Q: What is the target, and where is its site?

A: It is a J domain-containing protein from an Armatimonadota bacterium, possibly just one domain. The site is mostly helical, with charged and nonpolar side chains. Structures and outcomes here come from computation, not measurement.

Q: The binder is a nanobody, and both chains are numbered sequentially.

Target: MSTARRAYNLLRAYINREWERLESVFRADAERELEESLSPTAVPAPPQTSDQSERTDVETSEQERRLQEAYRVLGLNRDASLTDLKRAYRRLSERSRPTNFPDGSEERKRAARIHLKVQEAYDTLLPVLDARMRRFKSLDLD

Starting binder and first baseline: DVQLQASGGGSVQAGGSLRLSCVASQNIFSSFASGWYRQVPGSQRERVALILDGSTYYAGSVEGRFTISRDNAKNSIYLQMNNLKPEDSAVYYCRAYGDDSYWGQGTQVTVSS

Here is the predicted structure of the unmutated complex.
Amino acid sequence: MSTARRAYNLLRAYINREWERLESVFRADAERELEESLSPTAVPAPPQTSDQSERTDVETSEQERRLQEAYRVLGLNRDASLTDLKRAYRRLSERSRPTNFPDGSEERKRAARIHLKVQEAYDTLLPVLDARMRRFKSLDLD
Amino acid sequence: DVQLQASGGGSVQAGGSLRLSCVASQNIFSSFASGWYRQVPGSQRERVALILDGSTYYAGSVEGRFTISRDNAKNSIYLQMNNLKPEDSAVYYCRAYGDDSYWGQGTQVTVSS
């Protein structure tokens, strides 16, 4: 019982530290949602395809922002390997399981938000790092 | 390792309903997030619905019309799709997370006007 209490206290401290580390990510999400609700163009119609270069530039900037956020969420550098990605995902995903924390607790709510962000980051980076690894292997002469 | 089997797709007219099912070979839905994605040919898969710890999350385009649910005893998640529109036509995939992410086989949903 004393050992179980100590293990939980360590997990709670971890979740609170991760919550603090990701505060800027959560703040940016809230700012985007507020700006969209206040703007009459928050849900723009699909753009006409007559200006492909402008649309491509916007998509590239948004993709780069998502990549930067994903690396931050998972605590990875841009040179991270696919193995680094999977290791970070497994650690963060397991520790942020909401069922690790008491029902109704603030830690459970924080864990759920972190868990979802970890999944989003993994979804963003997995295809990128998997493709990079496949290109590297195809250039490797055995 | 973990196998996911999606089913329940089909053809319906606009305004109709369908219920998708996804069965896992192991108890994976109870502790991690899981959900439904859809893909139109030539596009990236988009998240449609997610369930985590009894909380549900939806894409704005389906909110109010789709309901995700989970039955842990049957290792299953479901997507109840009501008031279907032609733009809902896609291949639907279930997904589970665990020590990695897992995808089910797609099930085609076709909504005609």

As a first step, is Y97F+D100G predicted to bind worse than the baseline?

A: Yes, far worse. In the binder's CDR3, Tyr97 hydrogen-bonds to target Asp123, while Asp100 pairs with target Lys86 and bonds to Tyr122. The mutations remove both polar groups, and no reliable pose emerges.

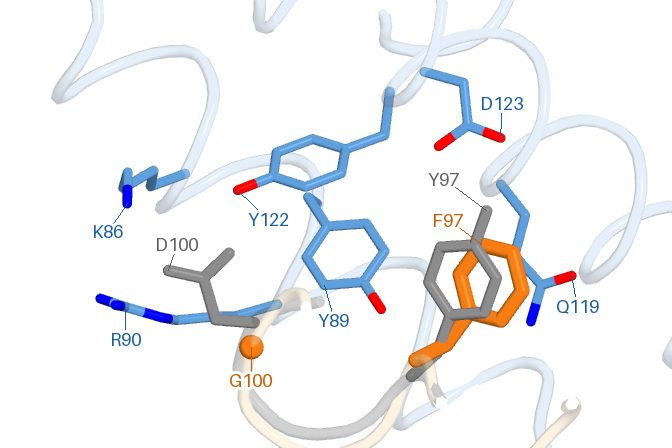
Y97F+D100G overlaid near target Lys86, Tyr122 and Asp123, with old side chains gray, new ones orange and target residues blue. These views use one predicted model apiece and draw its polar contacts as dashes; the discussion ignores those that don't recur across predictions.

Q: What would you expect from Y97W+D99Q?

A: Expect much weaker binding. Binder Tyr97 lies against target Tyr89 and Gln119, and Asp99 bonds through backbone to target Arg90. Tryptophan adds bulk and glutamine removes charge, but with the pose uncertain, neither can be singled out.

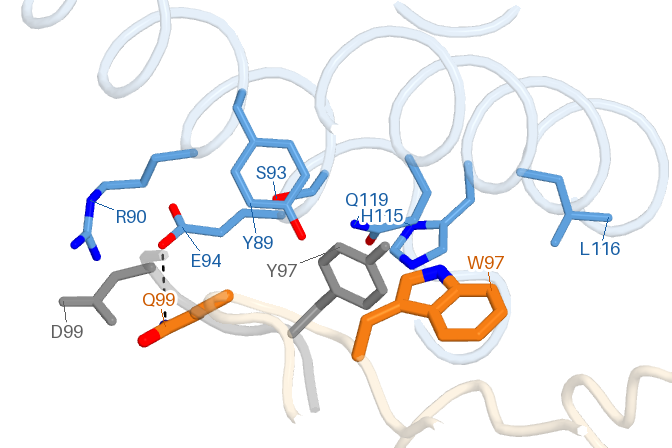
Y97W+D99Q near target Tyr89, Arg90 and Gln119.

Q: Classify F32Y+L52Y as affinity-enhancing, affinity-reducing or neutral.

A: Strongly affinity-reducing, by prediction. Binder Phe32 in CDR1 touches target Arg97 and His115, and Leu52 in CDR2 nestles among target Pro98, Ala112, His115 and Leu116. Tyrosine may overfill that largely nonpolar patch, though the model settles on no clear placement.

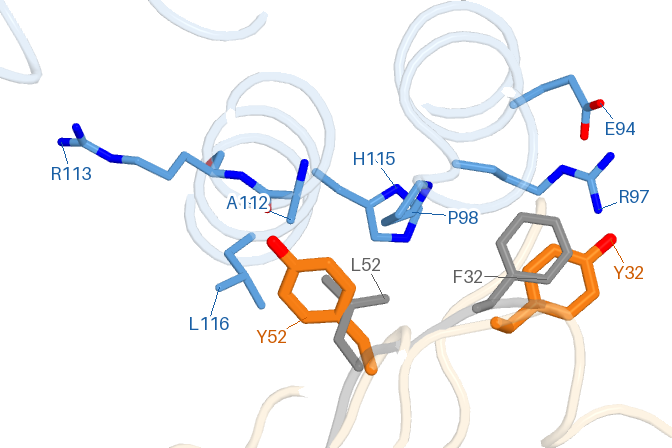
F32Y+L52Y overlaid near target Arg97, Pro98, His115 and Leu116.

Q: Claim: S31R+D100E and the baseline bind about equally. True or false?

A: False; predicted binding is far worse, without a dependable pose. Binder Ser31 hydrogen-bonds to target Arg97, which could repel another arginine. Glutamate keeps Asp100's charge but lengthens its reach.

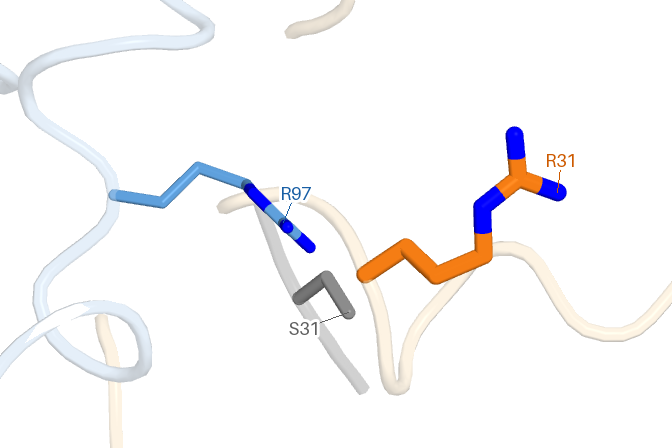
S31R overlaid beside target Arg97.

Q: Is S30Q+L50T modelled as a worse binder?

A: Yes, by a wide margin. Binder Ser30 only grazes target Thr99, as Leu50 does Leu116 and Gln119. Such light contacts don't explain why a convincing pose disappears.

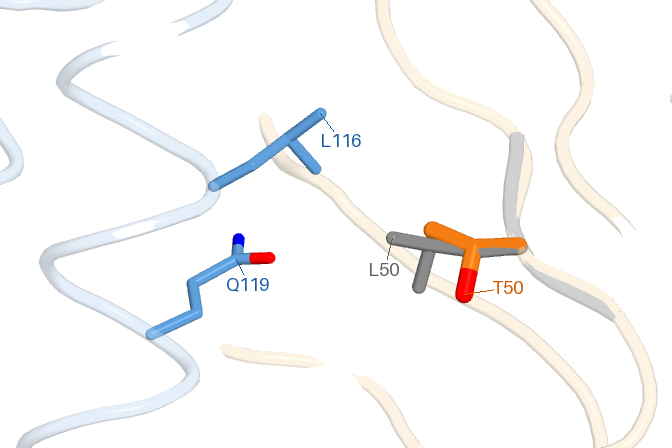
L50T overlaid near target Leu116 and Gln119.

Q: What would you expect with Y57W+S101F?

A: Much weaker binding, likely. Binder Tyr57 in CDR2 rests on target Leu116, and Ser101 in CDR3 brushes target Tyr122. Larger aromatics may not fit, but the resulting pose is too uncertain to tell.

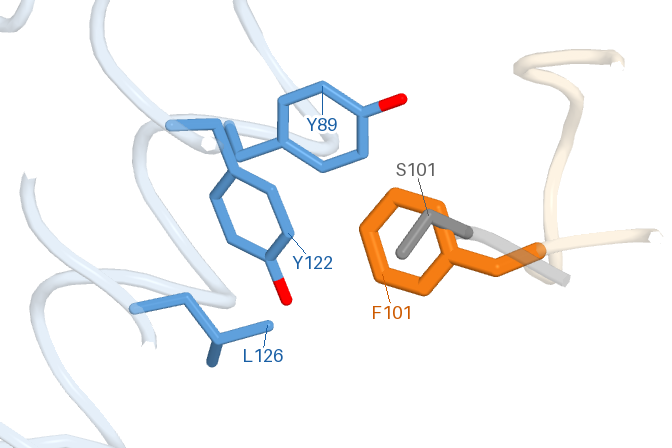
S101F near target Tyr89, Tyr122 and Leu126.

Q: How would you classify F32G+R95P?

A: Affinity-reducing, in the model. Binder Gly32 hardly reaches target His115, and Pro95 in CDR3 loses arginine's salt bridge to target Asp123. Binder Ser31 and Tyr97 also lose their hydrogen bonds. New contacts, including a bridge from binder Asp99 to target Arg90, apparently don't compensate.

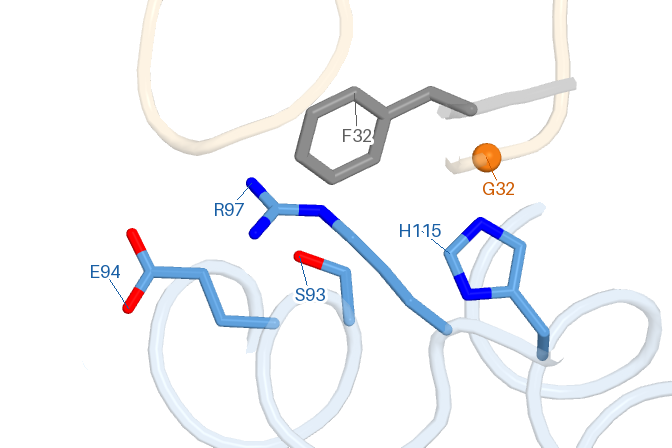
F32G near target Arg97 and His115.

Q: True or false: L50F+D100F leaves predicted binding about equal?

A: False; it falls sharply, and no trustworthy pose remains. One phenylalanine adds bulk near target Leu116. The other can reproduce neither binder Asp100's salt bridge nor its hydrogen bond.

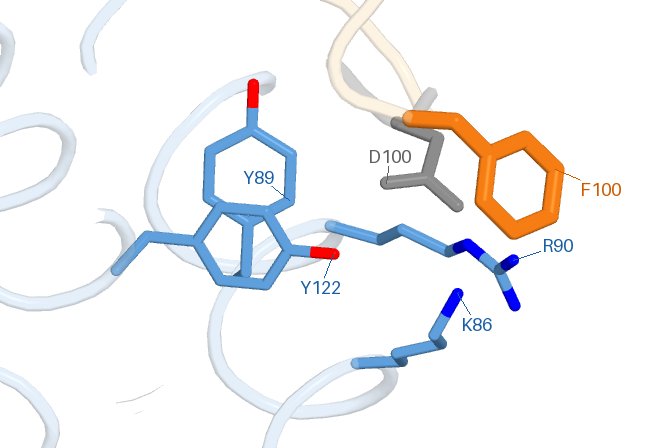
D100F overlaid near target Lys86 and Tyr122.

Q: Is F32Y+Y57Q predicted to be worse than the baseline?

A: Yes, worse. Binder Tyr32 keeps target Arg97 but loses His115, Gln57 still touches target Leu116, and binder Tyr97 leaves target Tyr89. Thinner packing may be responsible. A pose survives with Tyr32, hinting that L52Y was the bigger problem earlier.

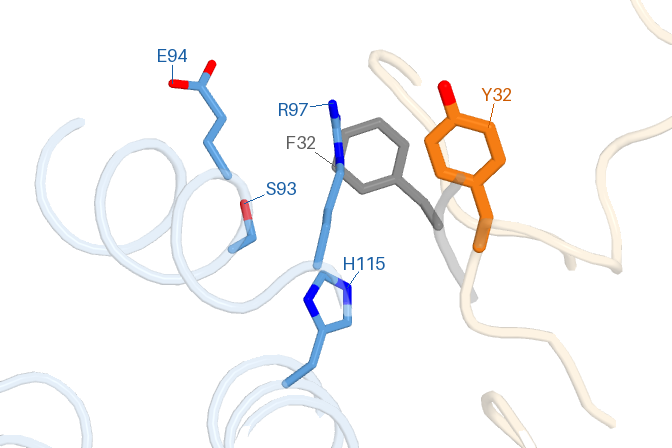
F32Y near target Arg97 and His115.

Q: What do you expect from D53N+Y97F?

A: Expect far weaker binding, with no credible pose. Binder Asp53 in CDR2 touches target Pro98 and forms a salt bridge with Arg108. Asparagine removes that charge, while phenylalanine removes the hydroxyl facing target Asp123. Either could matter.

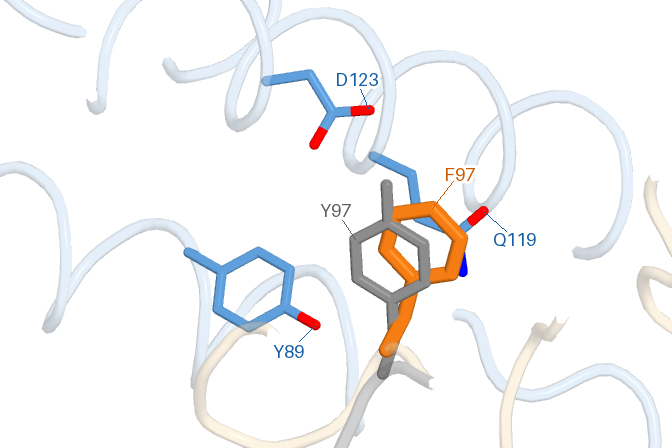
Y97F overlaid near target Tyr89, Gln119 and Asp123.

Q: Which class does S55A+Y57S fall into?

A: Affinity-enhancing, by prediction, so it becomes the baseline. In CDR2, Ser55 has no lasting contact, whereas Ala55 fits against target Ala112 and Arg113. Binder Ser57 trades tyrosine's contact with target Leu116 for a hydrogen bond to Glu120. The pose shifts: framework Arg47 gains packing against target Glu120, while binder Ser31 and Phe32 lose their contacts. Together, the small side chains may let CDR2 sit closer.

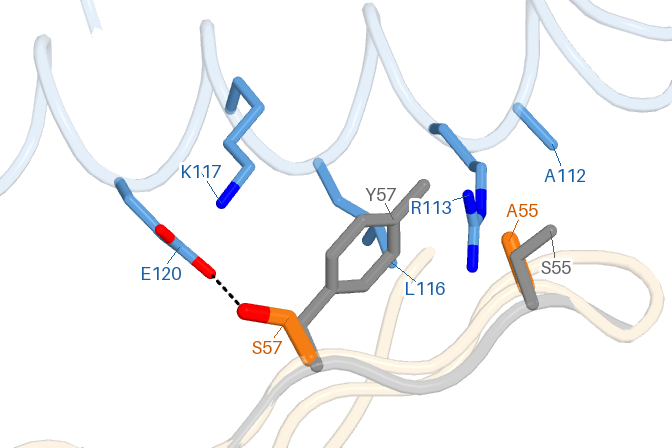
S55A+Y57S near target Ala112, Arg113 and Glu120, with the old binder laid onto the new pose.

Q: Claim: D53S+R95M binds about as well as this baseline.

A: False; it is predicted to bind far worse. Binder Ser53 still touches target Pro98 but loses the bridge to Arg108, and Met95 loses the bridge to target Asp123. Losing two charge pairs plausibly explains it.

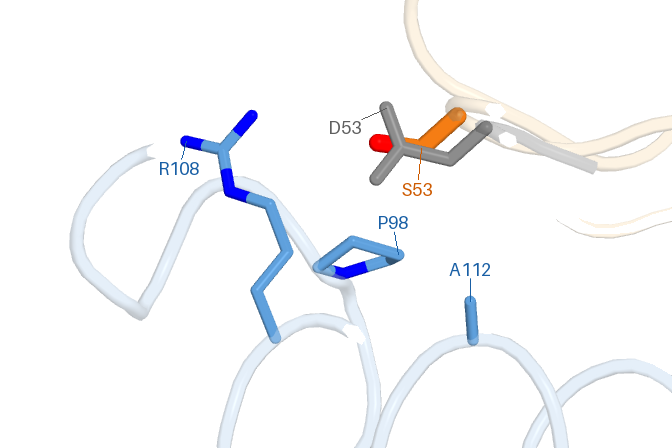
D53S near target Pro98, Arg108 and Ala112.

Q: Is D53Y+T56L computed to bind worse?

A: Yes, much worse, and its placement is unresolved. Tyrosine puts an uncharged ring where binder Asp53 meets target Arg108. Binder Thr56 only skims target Leu116, so leucine's role is unclear.

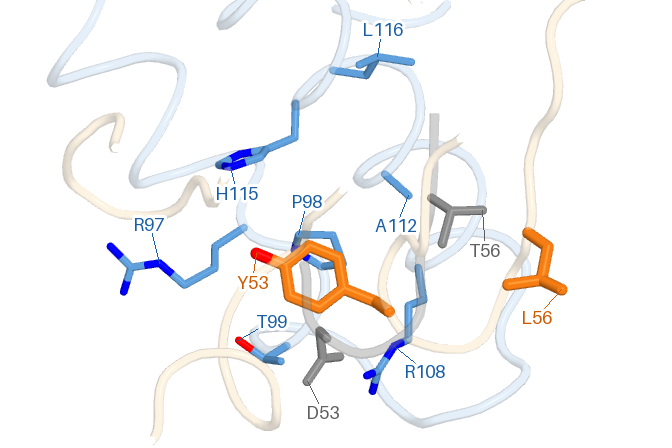
D53Y+T56L near target Pro98, Arg108 and Leu116.

Q: What would you expect of T56E+S57G?

A: Far weaker binding, probably, with no firm pose. Glycine removes binder Ser57's hydroxyl, the partner of target Glu120, and may loosen the loop. The added negative charge could also be unwelcome near that glutamate.

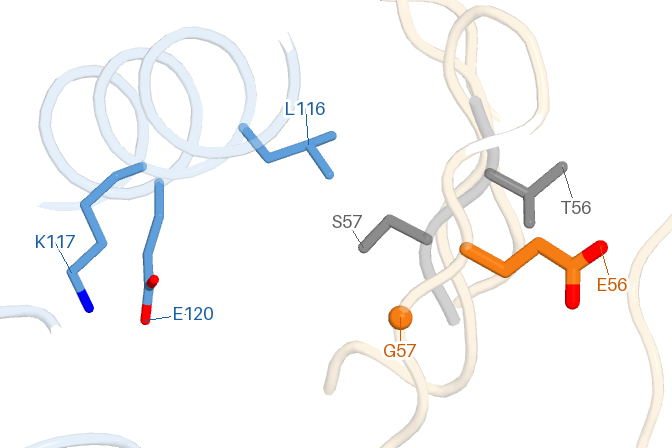
T56E+S57G near target Leu116, Lys117 and Glu120.

Q: Classify A33P+R95K.

A: Affinity-enhancing, as modelled, and both mutations join the baseline. In CDR1, Ala33 just brushes target Leu116, whereas Pro33 sits against target His115 and may stiffen the loop. Binder Lys95 makes no stable contact, so the bridge from there to target Asp123 seems dispensable. That points toward D53S in the earlier D53S+R95M loss, though neither step isolates a mutation.

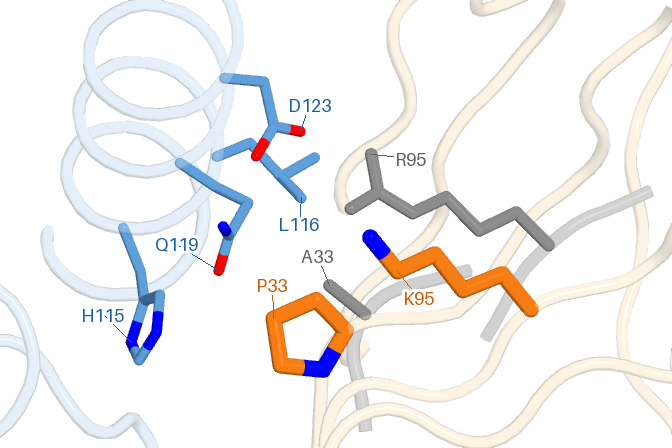
A33P+R95K near target His115, Leu116 and Asp123.

Q: True or false: L52I+A55F roughly matches the baseline?

A: False; predicted binding is much worse. Binder Ile52 keeps leucine's partners, but Phe55 retains only target Ala112, losing Arg113 and Leu116. The ring may be too large, although isoleucine's branching could contribute. Binder Lys95 gains a bridge to target Asp123 without rescuing the result.

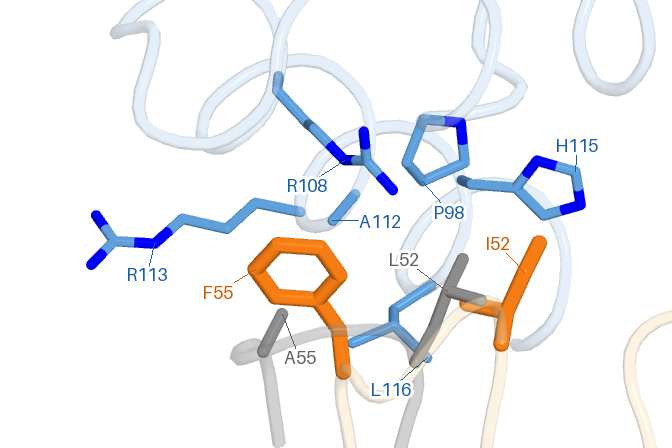
L52I+A55F near target Pro98, Ala112, Arg113 and Leu116.

Q: Is D53T+A55K predicted to bind worse?

A: Yes, far worse, in a different pose. Binder Thr53 loses target Pro98 and Arg108, only glancing off Lys109 and Ala112, and binder Lys55 finds no regular partner. Removing a negative charge and adding a positive one probably suits this basic stretch poorly.

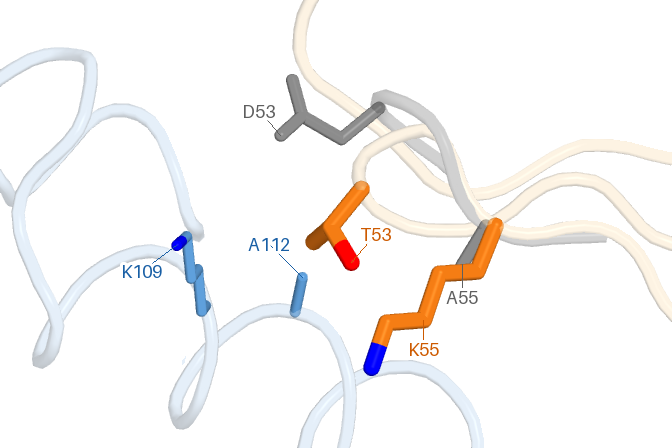
D53T+A55K near target Lys109 and Ala112, with the old binder laid onto the new pose.

Q: What would you expect from L50W+D53S?

A: Expect much weaker binding and no well-defined pose. Binder Leu50 now leans on target Leu116, where tryptophan may crowd it, and serine again lacks the charge to pair with target Arg108.

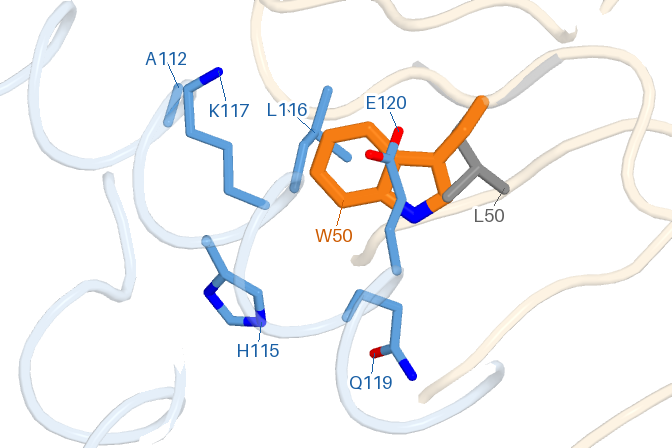
L50W overlaid near target Leu116, Gln119 and Glu120.

Q: Which design is best overall?

A: The one carrying A33P+S55A+Y57S+R95K. It is predicted to bind far better than the start, with moderate confidence in its interface.

Final binder: DVQLQASGGGSVQAGGSLRLSCVASQNIFSSFPSGWYRQVPGSQRERVALILDGATSYAGSVEGRFTISRDNAKNSIYLQMNNLKPEDSAVYYCKAYGDDSYWGQGTQVTVSS

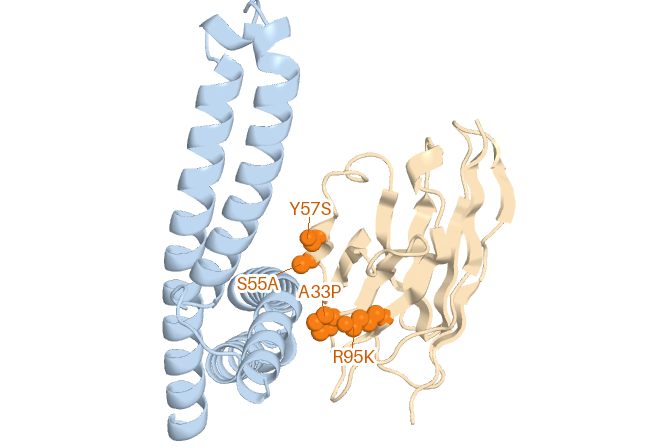
The final complex, with the target pale blue, the binder pale orange and mutated side chains as orange spheres.

Q: What does this target want from a binder?

A: The predictions favor compact nonpolar side chains around target Ala112, His115 and Leu116, supplied by binder Pro33, Leu50, Leu52 and Ala55. Polar partners flank them: binder Asp53 pairs with target Arg108, and Ser57 bonds to target Glu120. Target Asp123 takes hydrogen bonds from binder Tyr37 and Tyr97 and a salt bridge from Arg47.

They disfavor removing the charge at binder position 53, replacing Tyr97, and putting bigger aromatics at 50, 52, 55 or 57. Because mutations always come in pairs here, each single-position preference remains an inference.